# Changing a helical minibinder against an archaeal CYTH domain

The target is a CYTH domain-containing protein from Archaea, and the binder is a 91-residue minibinder. Every structure and every change in binding described here is the output of a structure prediction model, not a laboratory measurement.

Target sequence: MDVEFSEKKLDLKERRRFQELIEKSPLTRQFKSIRLRLKRYGKQGKRTKYAITGEAETQEGKVIRAEGVDWRFGMALKELFSKLIRQSKKKR
Starting binder sequence: SRRRRLRRRRERLSGQAMRLFIELLALFGNDIETEEALEASRGGSGRYRRRLRAEIARLRREARRTGREAERVQRRLERVLAAEAAEEAAQ

Structure prediction before any mutation:
């Protein structure tokens, strides 16, 4: 399964960690590929808001899109993947 | 039947594995965010740096807790995935 972050938010070690998390996850049974894009909102010294857009291809070849938005990066990731998983199950 | 019970157990384990993975994603993101805050604190003005150092101290404590939580979640995920593999092999 291929995972790609379109922005350079993660350095090389962090990208490797993320890739390993995905490859060892249950997602490999549902998706062929996942592409992520990160947007950040906010000024220096102020709270950052994260929006992560994901485009995933299911094993059946269907393309689904979702977005996770939160003031914390980890919560935005969680929301995004929860939505992708939910949408993949609705579309048997 | 035995087959039906094994299938249901596998489904429960698969659901648990997915939930653990989602939690692991959240912890991974918290870890990245904490490291970013630490990097952003370099080179600031004295007053600005003092405020950031207090924030960084809080974030360092959170990062340590998050790292320990992530390790625990990863071990649970590995156990659940191993159990799934063992059930599959027994069929």

How does the starting design sit? In the model, its first helix does nearly all the work. Binder residues Met18, Phe21, Ile22, Leu24, Leu25 and Phe28 form a mostly greasy stripe against the target's Phe18, Leu21, Ile22, Pro26, Leu27, Lys78, Phe81 and Ile85. Further along, binder Ile32 meets target Leu10, Glu14 and Phe73. Charged binder residues surround this stripe: Glu23 pairs with target Lys78, Asp31 with Arg17, and Glu36 with Lys9 and Arg40. From the second helix, only Glu84 reaches across, to target Arg29.

1. What happens if binder Ile22, which lies against the target's Lys78 and Phe81, becomes tyrosine (I22Y)? This mutant is predicted to impair binding severely, so the starting design remains the best design so far. The model no longer places the binder reliably, so there are no new contacts to read. Tyrosine is bulkier than isoleucine and carries a polar hydroxyl, which probably suits this snug, greasy spot poorly.

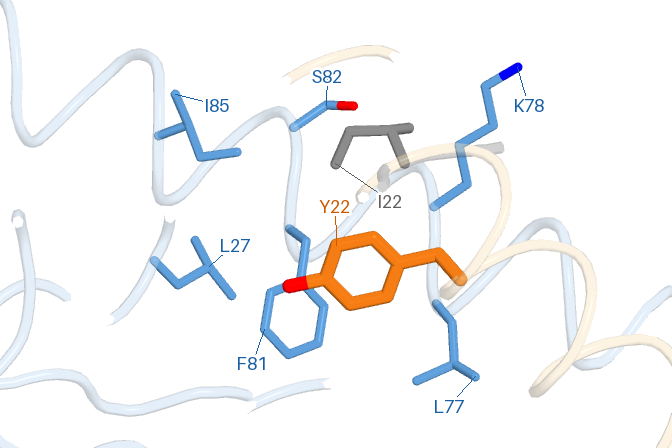
Close-up of I22Y, laid onto the earlier design's pose, near target Leu27, Lys78 and Phe81; the old side chain is gray, the new one orange and the target's residues blue. These views use one predicted model apiece and draw its polar contacts as dashes; the text follows the consensus of the predictions, so the two can differ.

2. Can the greasy stripe take four mutations at once, F21K/L24M/L25H/F28Y? In the best design so far, Phe21 covers target Leu21, Ile22, Ser25, Pro26 and Leu27; Leu24 touches Leu21; Leu25 touches Phe81; and Phe28 rests on Arg17, Phe18 and Leu21. The mutant ranks far lower, by the model, and is not carried forward. Its placement is too uncertain to interpret. Three of the four mutations add polarity or charge to a largely nonpolar surface, a likely handicap as a group, though no single one can be blamed.

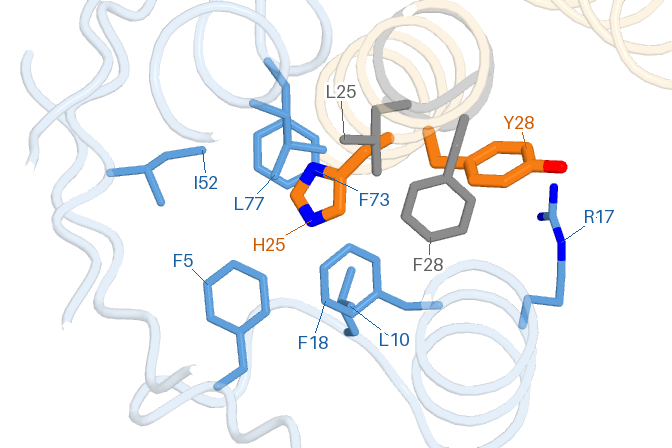
Close-up of F28Y and L25H, laid onto the earlier design's pose, near target Arg17, Phe18 and Leu77.

3. What does M18N/I32L/E36F/R64E do? Met18 touches target Pro26, Leu27 and Ile85; Ile32 touches Leu10, Glu14 and Phe73; Glu36 pairs with Lys9 and Arg40; and Arg64, on the second helix, has no lasting contact. Together the mutations are predicted to improve binding, and this mutant becomes the best design so far. Asn18 now hydrogen-bonds to target Gln30, Leu32 keeps its predecessor's neighbors, and Phe36 spreads over several residues, including Leu10, Leu38, Tyr50 and Phe73. Binder Glu33 also gains a hydrogen bond to Tyr50, while Glu84 loses Arg29. The broad nonpolar contact of Phe36 may help, but the four mutations are not separated.

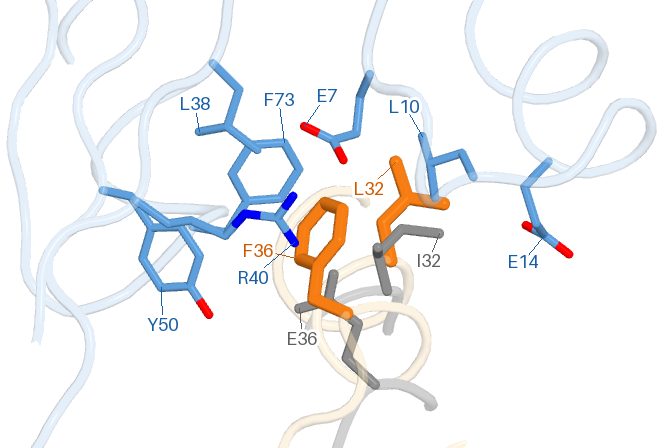
Close-up of E36F and I32L with target Leu10, Glu14, Leu38, Tyr50 and Phe73.

4. Does reversing a charge matter where the binder side chain touches nothing? R19E tests this on the first helix, at a position with no steady target contact. The mutation is computed to be neutral, ranking about level with the best design so far, which stays in place. Glu19 makes no lasting contact either. A few contacts elsewhere disappear, including a hydrogen bond from binder Asn30 to target Arg72, without a clear effect on the ranking.

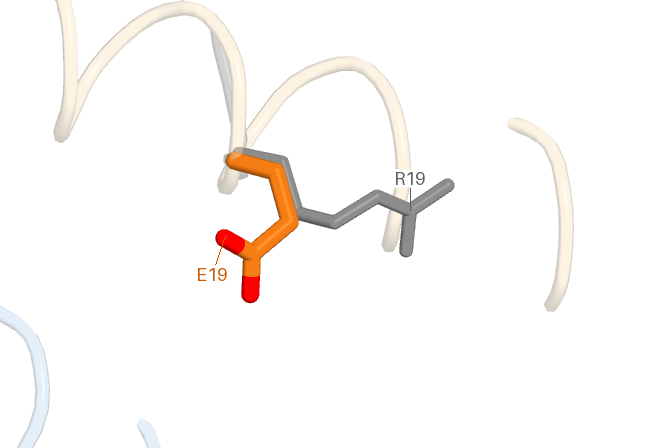
Close-up of R19E, with no target residue close enough to be drawn.

5. What if the charge is reversed where the contacts are dense? Binder Glu33 forms a salt bridge with target Arg72, hydrogen-bonds to Tyr50 and to the backbone of Phe73, and lies against both Tyr50 and Phe73. E33K is predicted to be highly damaging, and the best design so far is unchanged. The model gives the mutant no dependable placement. A positive lysine cannot form the salt bridge with positive Arg72 and would tend to repel it, which is the likely problem.

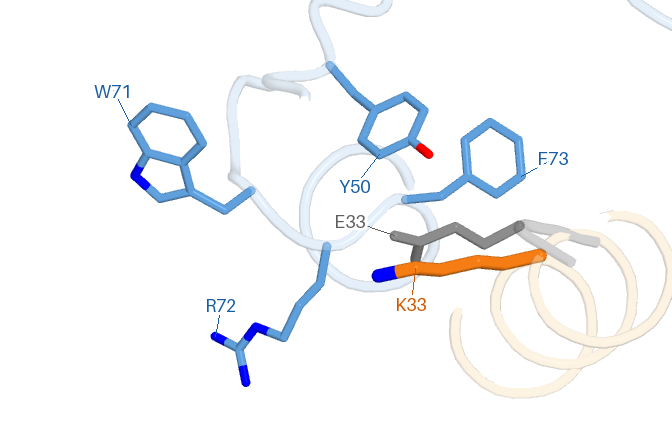
Close-up of E33K with target Tyr50, Trp71, Arg72 and Phe73.

6. How does F21Q/A26G/F28D/E35I fare? Phe21 and Phe28 still cover the target's greasy helix, Ala26 touches Lys78, and Glu35 lies against Leu10 and Glu14, close to the latter's like charge. By the model, this mutant is far less likely to bind, and it is set aside. No trustworthy contacts replace the old ones. Putting a charged aspartate where Phe28 met Phe18 and Leu21 probably contributes, but the mutations come as a set.

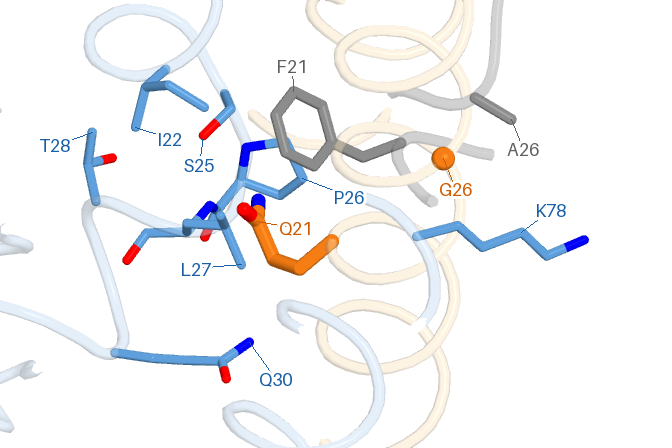
Close-up of F21Q and A26G, laid onto the earlier design's pose, near target Ile22, Pro26, Leu27 and Lys78.

7. And if the same two phenylalanines change differently, as F21E/F28L? Both still have the contacts just described. The pair is computed to be strongly unfavorable, and the best design so far is kept. The binder settles in a different pose: Glu21 forms a salt bridge with target Arg17, and Leu28 moves to Gly74, Met75 and Lys78. One new salt bridge apparently does not make up for the contacts lost with the two aromatic rings, though the pair leaves their separate effects unknown.

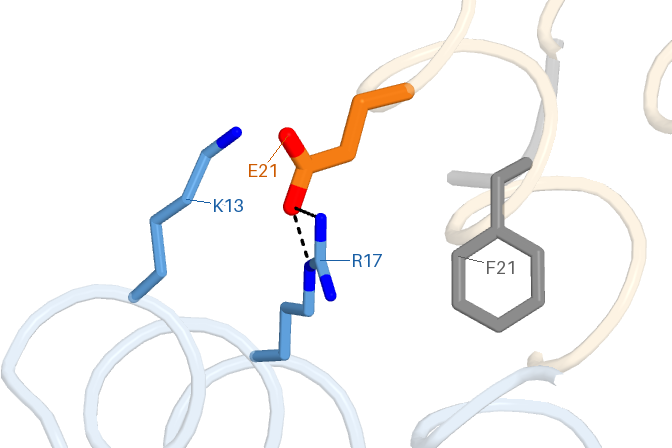
Close-up of F21E, with the old binder laid onto the new pose, near target Lys13 and Arg17.

8. What if F21E is paired with A17V instead? Ala17 touches target Pro26, and Phe21 still covers the patch from Leu21 to Leu27. This mutant ranks higher and becomes the best design so far. The pose shifts: Val17 has no lasting contact, while Glu21 lies along Pro26 and Leu27. Binder Ile22 gains Leu27, Glu23 gains contact with Lys78, and Leu25 gains Leu21. These rearranged contacts may offset the lost aromatic ring, but the gain belongs to the pair.

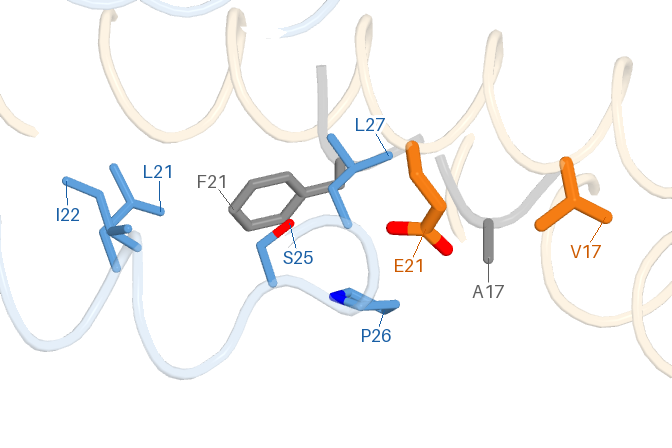
Close-up of F21E and A17V with target Leu21, Ile22, Ser25, Pro26 and Leu27.

9. Is there room for an aromatic ring at binder position 34? Thr34 hydrogen-bonds to target Arg72, and T34F replaces it. The mutation is predicted to be severely damaging, so the design with Val17 and Glu21 stays the best so far. Phe34 finds no steady partner, the pose shifts, and Leu25 loses Leu77 while Asn30 loses Arg72. Phenylalanine's side chain cannot hydrogen-bond as threonine's does, a plausible part of the loss.

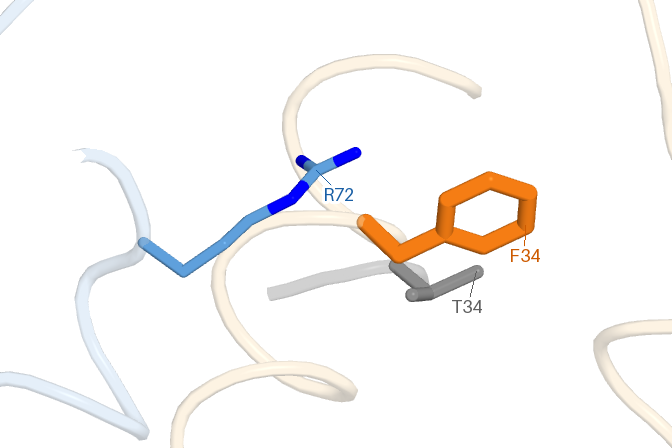
Close-up of T34F with target Arg72.

10. What becomes of E21A/L25A/L32R/E35L? In the best design so far, Glu21 lies on target Pro26 and Leu27, Leu25 on Leu21, Leu77 and Phe81, and Leu32 on Arg17 and Phe18, while Glu35 forms a salt bridge with Arg17. The model ranks this mutant far lower, and it goes no further. It has no reliable pose. Arg17 would lose its negative partner and face a new positive charge, a probable burden within this unseparated set.

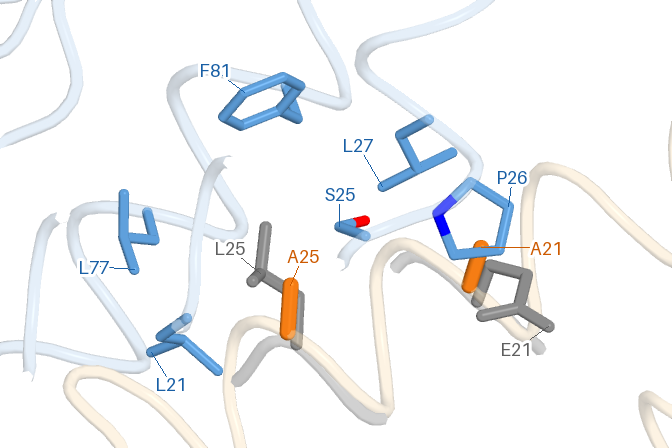
Close-up of L25A and E21A, laid onto the earlier design's pose, near target Leu21, Pro26, Leu27, Leu77 and Phe81.

11. Does L25H/A26I/L32Q/F36L do any differently? Leu25 and Leu32 have the contacts just given, Ala26 touches target Gly74 and Lys78, and Phe36 touches Glu14, Arg17 and Phe18. Binding is predicted to be greatly impaired, leaving the best design so far as it was. The interface cannot be read with confidence. Two leucines on nonpolar ground give way to polar side chains, which likely hurts, although the other two mutations may share the blame.

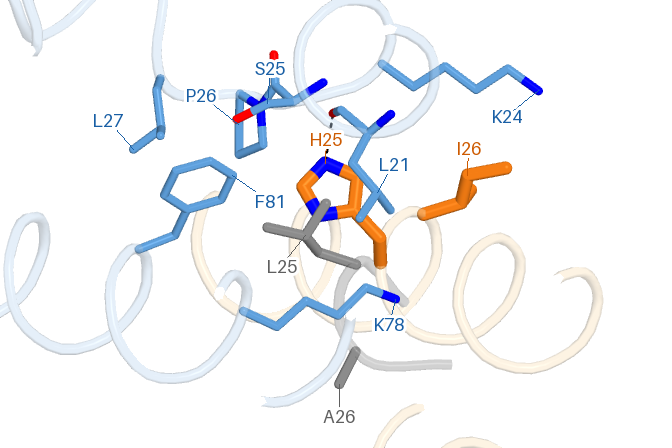
Close-up of L25H and A26I with target Leu21, Leu27, Lys78 and Phe81.

12. Can a change as small as D31E register at all? It keeps the negative charge and adds length, at a position with no steady target contact in the current pose. The mutation is predicted to be advantageous, and the mutant becomes the best design so far. Yet Glu31 makes no lasting contact either, so the contacts do not explain the gain.

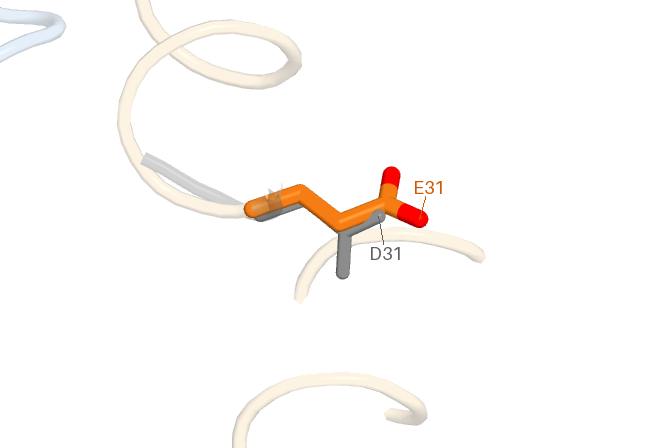
Close-up of D31E, with no target residue close enough to be drawn.

13. What do A26V/F28V/E33M/E35K do together? Ala26 touches target Gly74 and Lys78, Phe28 touches Leu21, Glu33 holds Tyr50, Arg72 and Phe73, and Glu35 pairs with Arg17. The combination is computed to be very unfavorable, so the version with Glu31 remains the best design so far. No firm pose emerges. Losing two negative side chains that pair with target arginines is a likely cost, but the mutations are not tested apart.

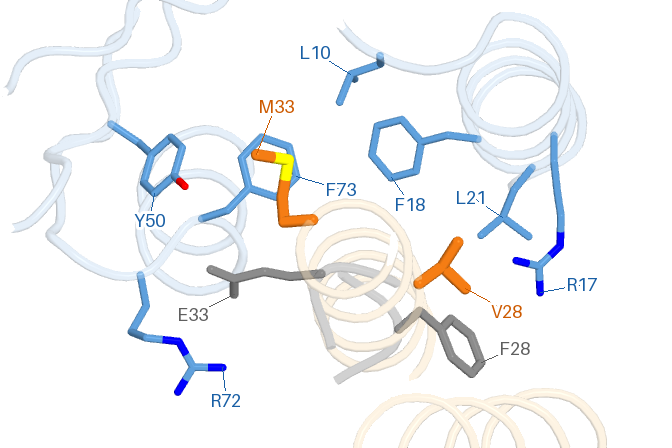
Close-up of E33M and F28V with target Leu21, Tyr50, Arg72 and Phe73.

14. How does the helix respond to G29P/N30S/L32E/F36R? Gly29 comes only lightly near target Leu21, Phe73, Gly74 and Leu77. Asn30 touches Arg72 and Gly74 and hydrogen-bonds to the latter's backbone, Leu32 lies on Arg17 and Phe18, and Phe36 on Glu14 and Arg17. This mutant is much less likely to bind, by the model, and is dropped. Its contacts are unresolved. Proline commonly disrupts the middle of a helix, which may matter here, but the set hides each mutation's share.

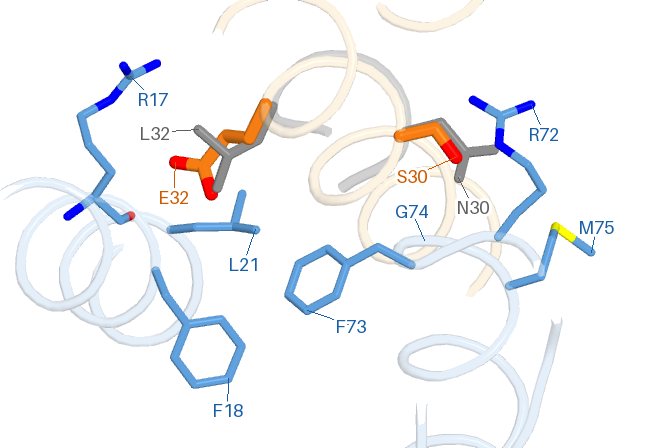
Close-up of L32E and N30S, laid onto the earlier design's pose, near target Arg17, Phe18, Arg72 and Gly74.

15. Is G29D/N30E/L32V/E55D any gentler? The first three positions have the contacts just described, and Glu55, on the second helix, only grazes target Arg72. The mutant is predicted to be far worse at binding, and the best design so far stands. Again the model offers no secure placement. The contacts do not show which mutation is responsible.

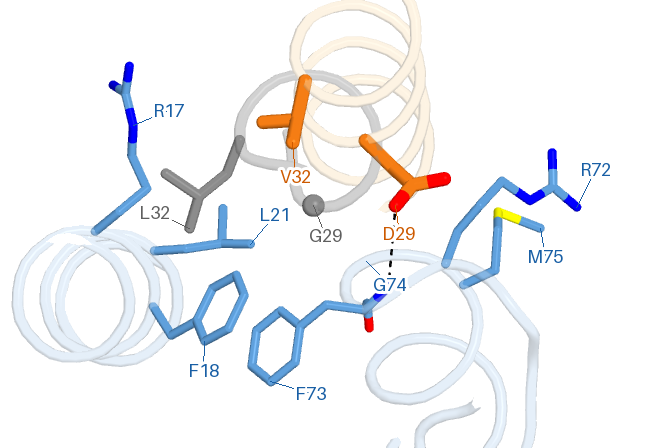
Close-up of G29D and L32V with target Arg17, Phe18, Leu21, Phe73 and Gly74.

16. What if Glu55 alone changes, as E55V, giving up its charge and its slight touch on target Arg72? The mutation is predicted to be tolerated: the mutant ranks about level, and the best design so far is retained. Val55 has no steady contact. The original touch was so slight that little was probably at stake.

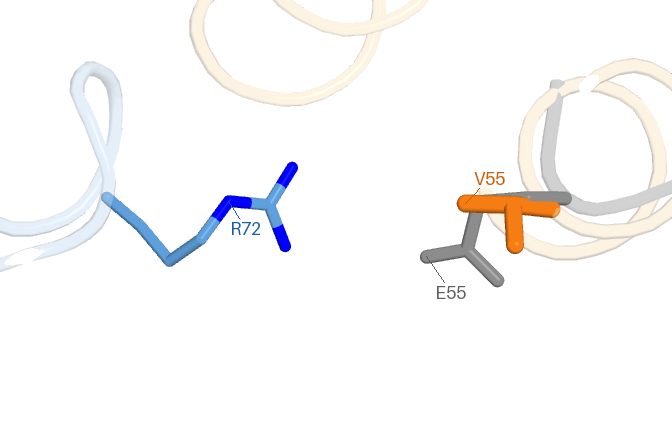
Close-up of E55V with target Arg72.

Which design finishes on top? It is the one that took M18N/I32L/E36F/R64E, then A17V/F21E, then D31E, and it ranks far higher than the start, by the model.

Final binder sequence: SRRRRLRRRRERLSGQVNRLEIELLALFGNELETEFALEASRGGSGRYRRRLRAEIARLRREAERTGREAERVQRRLERVLAAEAAEEAAQ

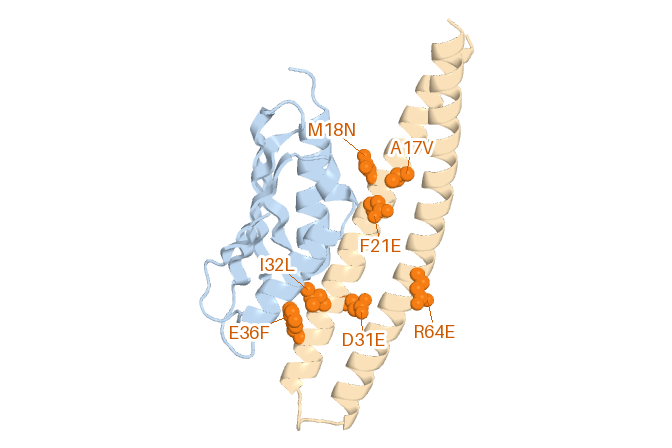
The whole final complex, target pale blue and binder pale orange, with the side chains that differ from the start as orange spheres.

What does this target want from a binder? The predictions favor one helix that combines nonpolar contacts with well-placed negative charge. Binder Ile22 and Leu25 serve the ground around target Leu21, Leu27, Leu77, Lys78 and Phe81. Tyrosine at 22 fails on its own; histidine and alanine at 25 fail only in company. Phe28, Leu32 and Phe36 continue the nonpolar side near target Arg17, Phe18 and Leu21, and the replacements tried once these residues are in place all fail, though always within sets.

Negative charge is favored opposite the target's arginines. Glu33, facing Arg72, is the clearest case, since lysine there fails alone; Glu35, facing Arg17, has weaker support because its replacements come in groups. Thr34 is best left small and polar, as phenylalanine alone is damaging. Keeping Ala26, Gly29 and Asn30 is the cautious choice, again on grouped evidence.

Glu21 is favored alongside Val17, not proven good by itself. Glu31 helps alone for reasons the contacts do not reveal, while positions 19 and 55 tolerate the single mutations tried. Above all, the predictions advise against adding positive charge beside target Arg72, and against changing several contact residues of the first helix at once.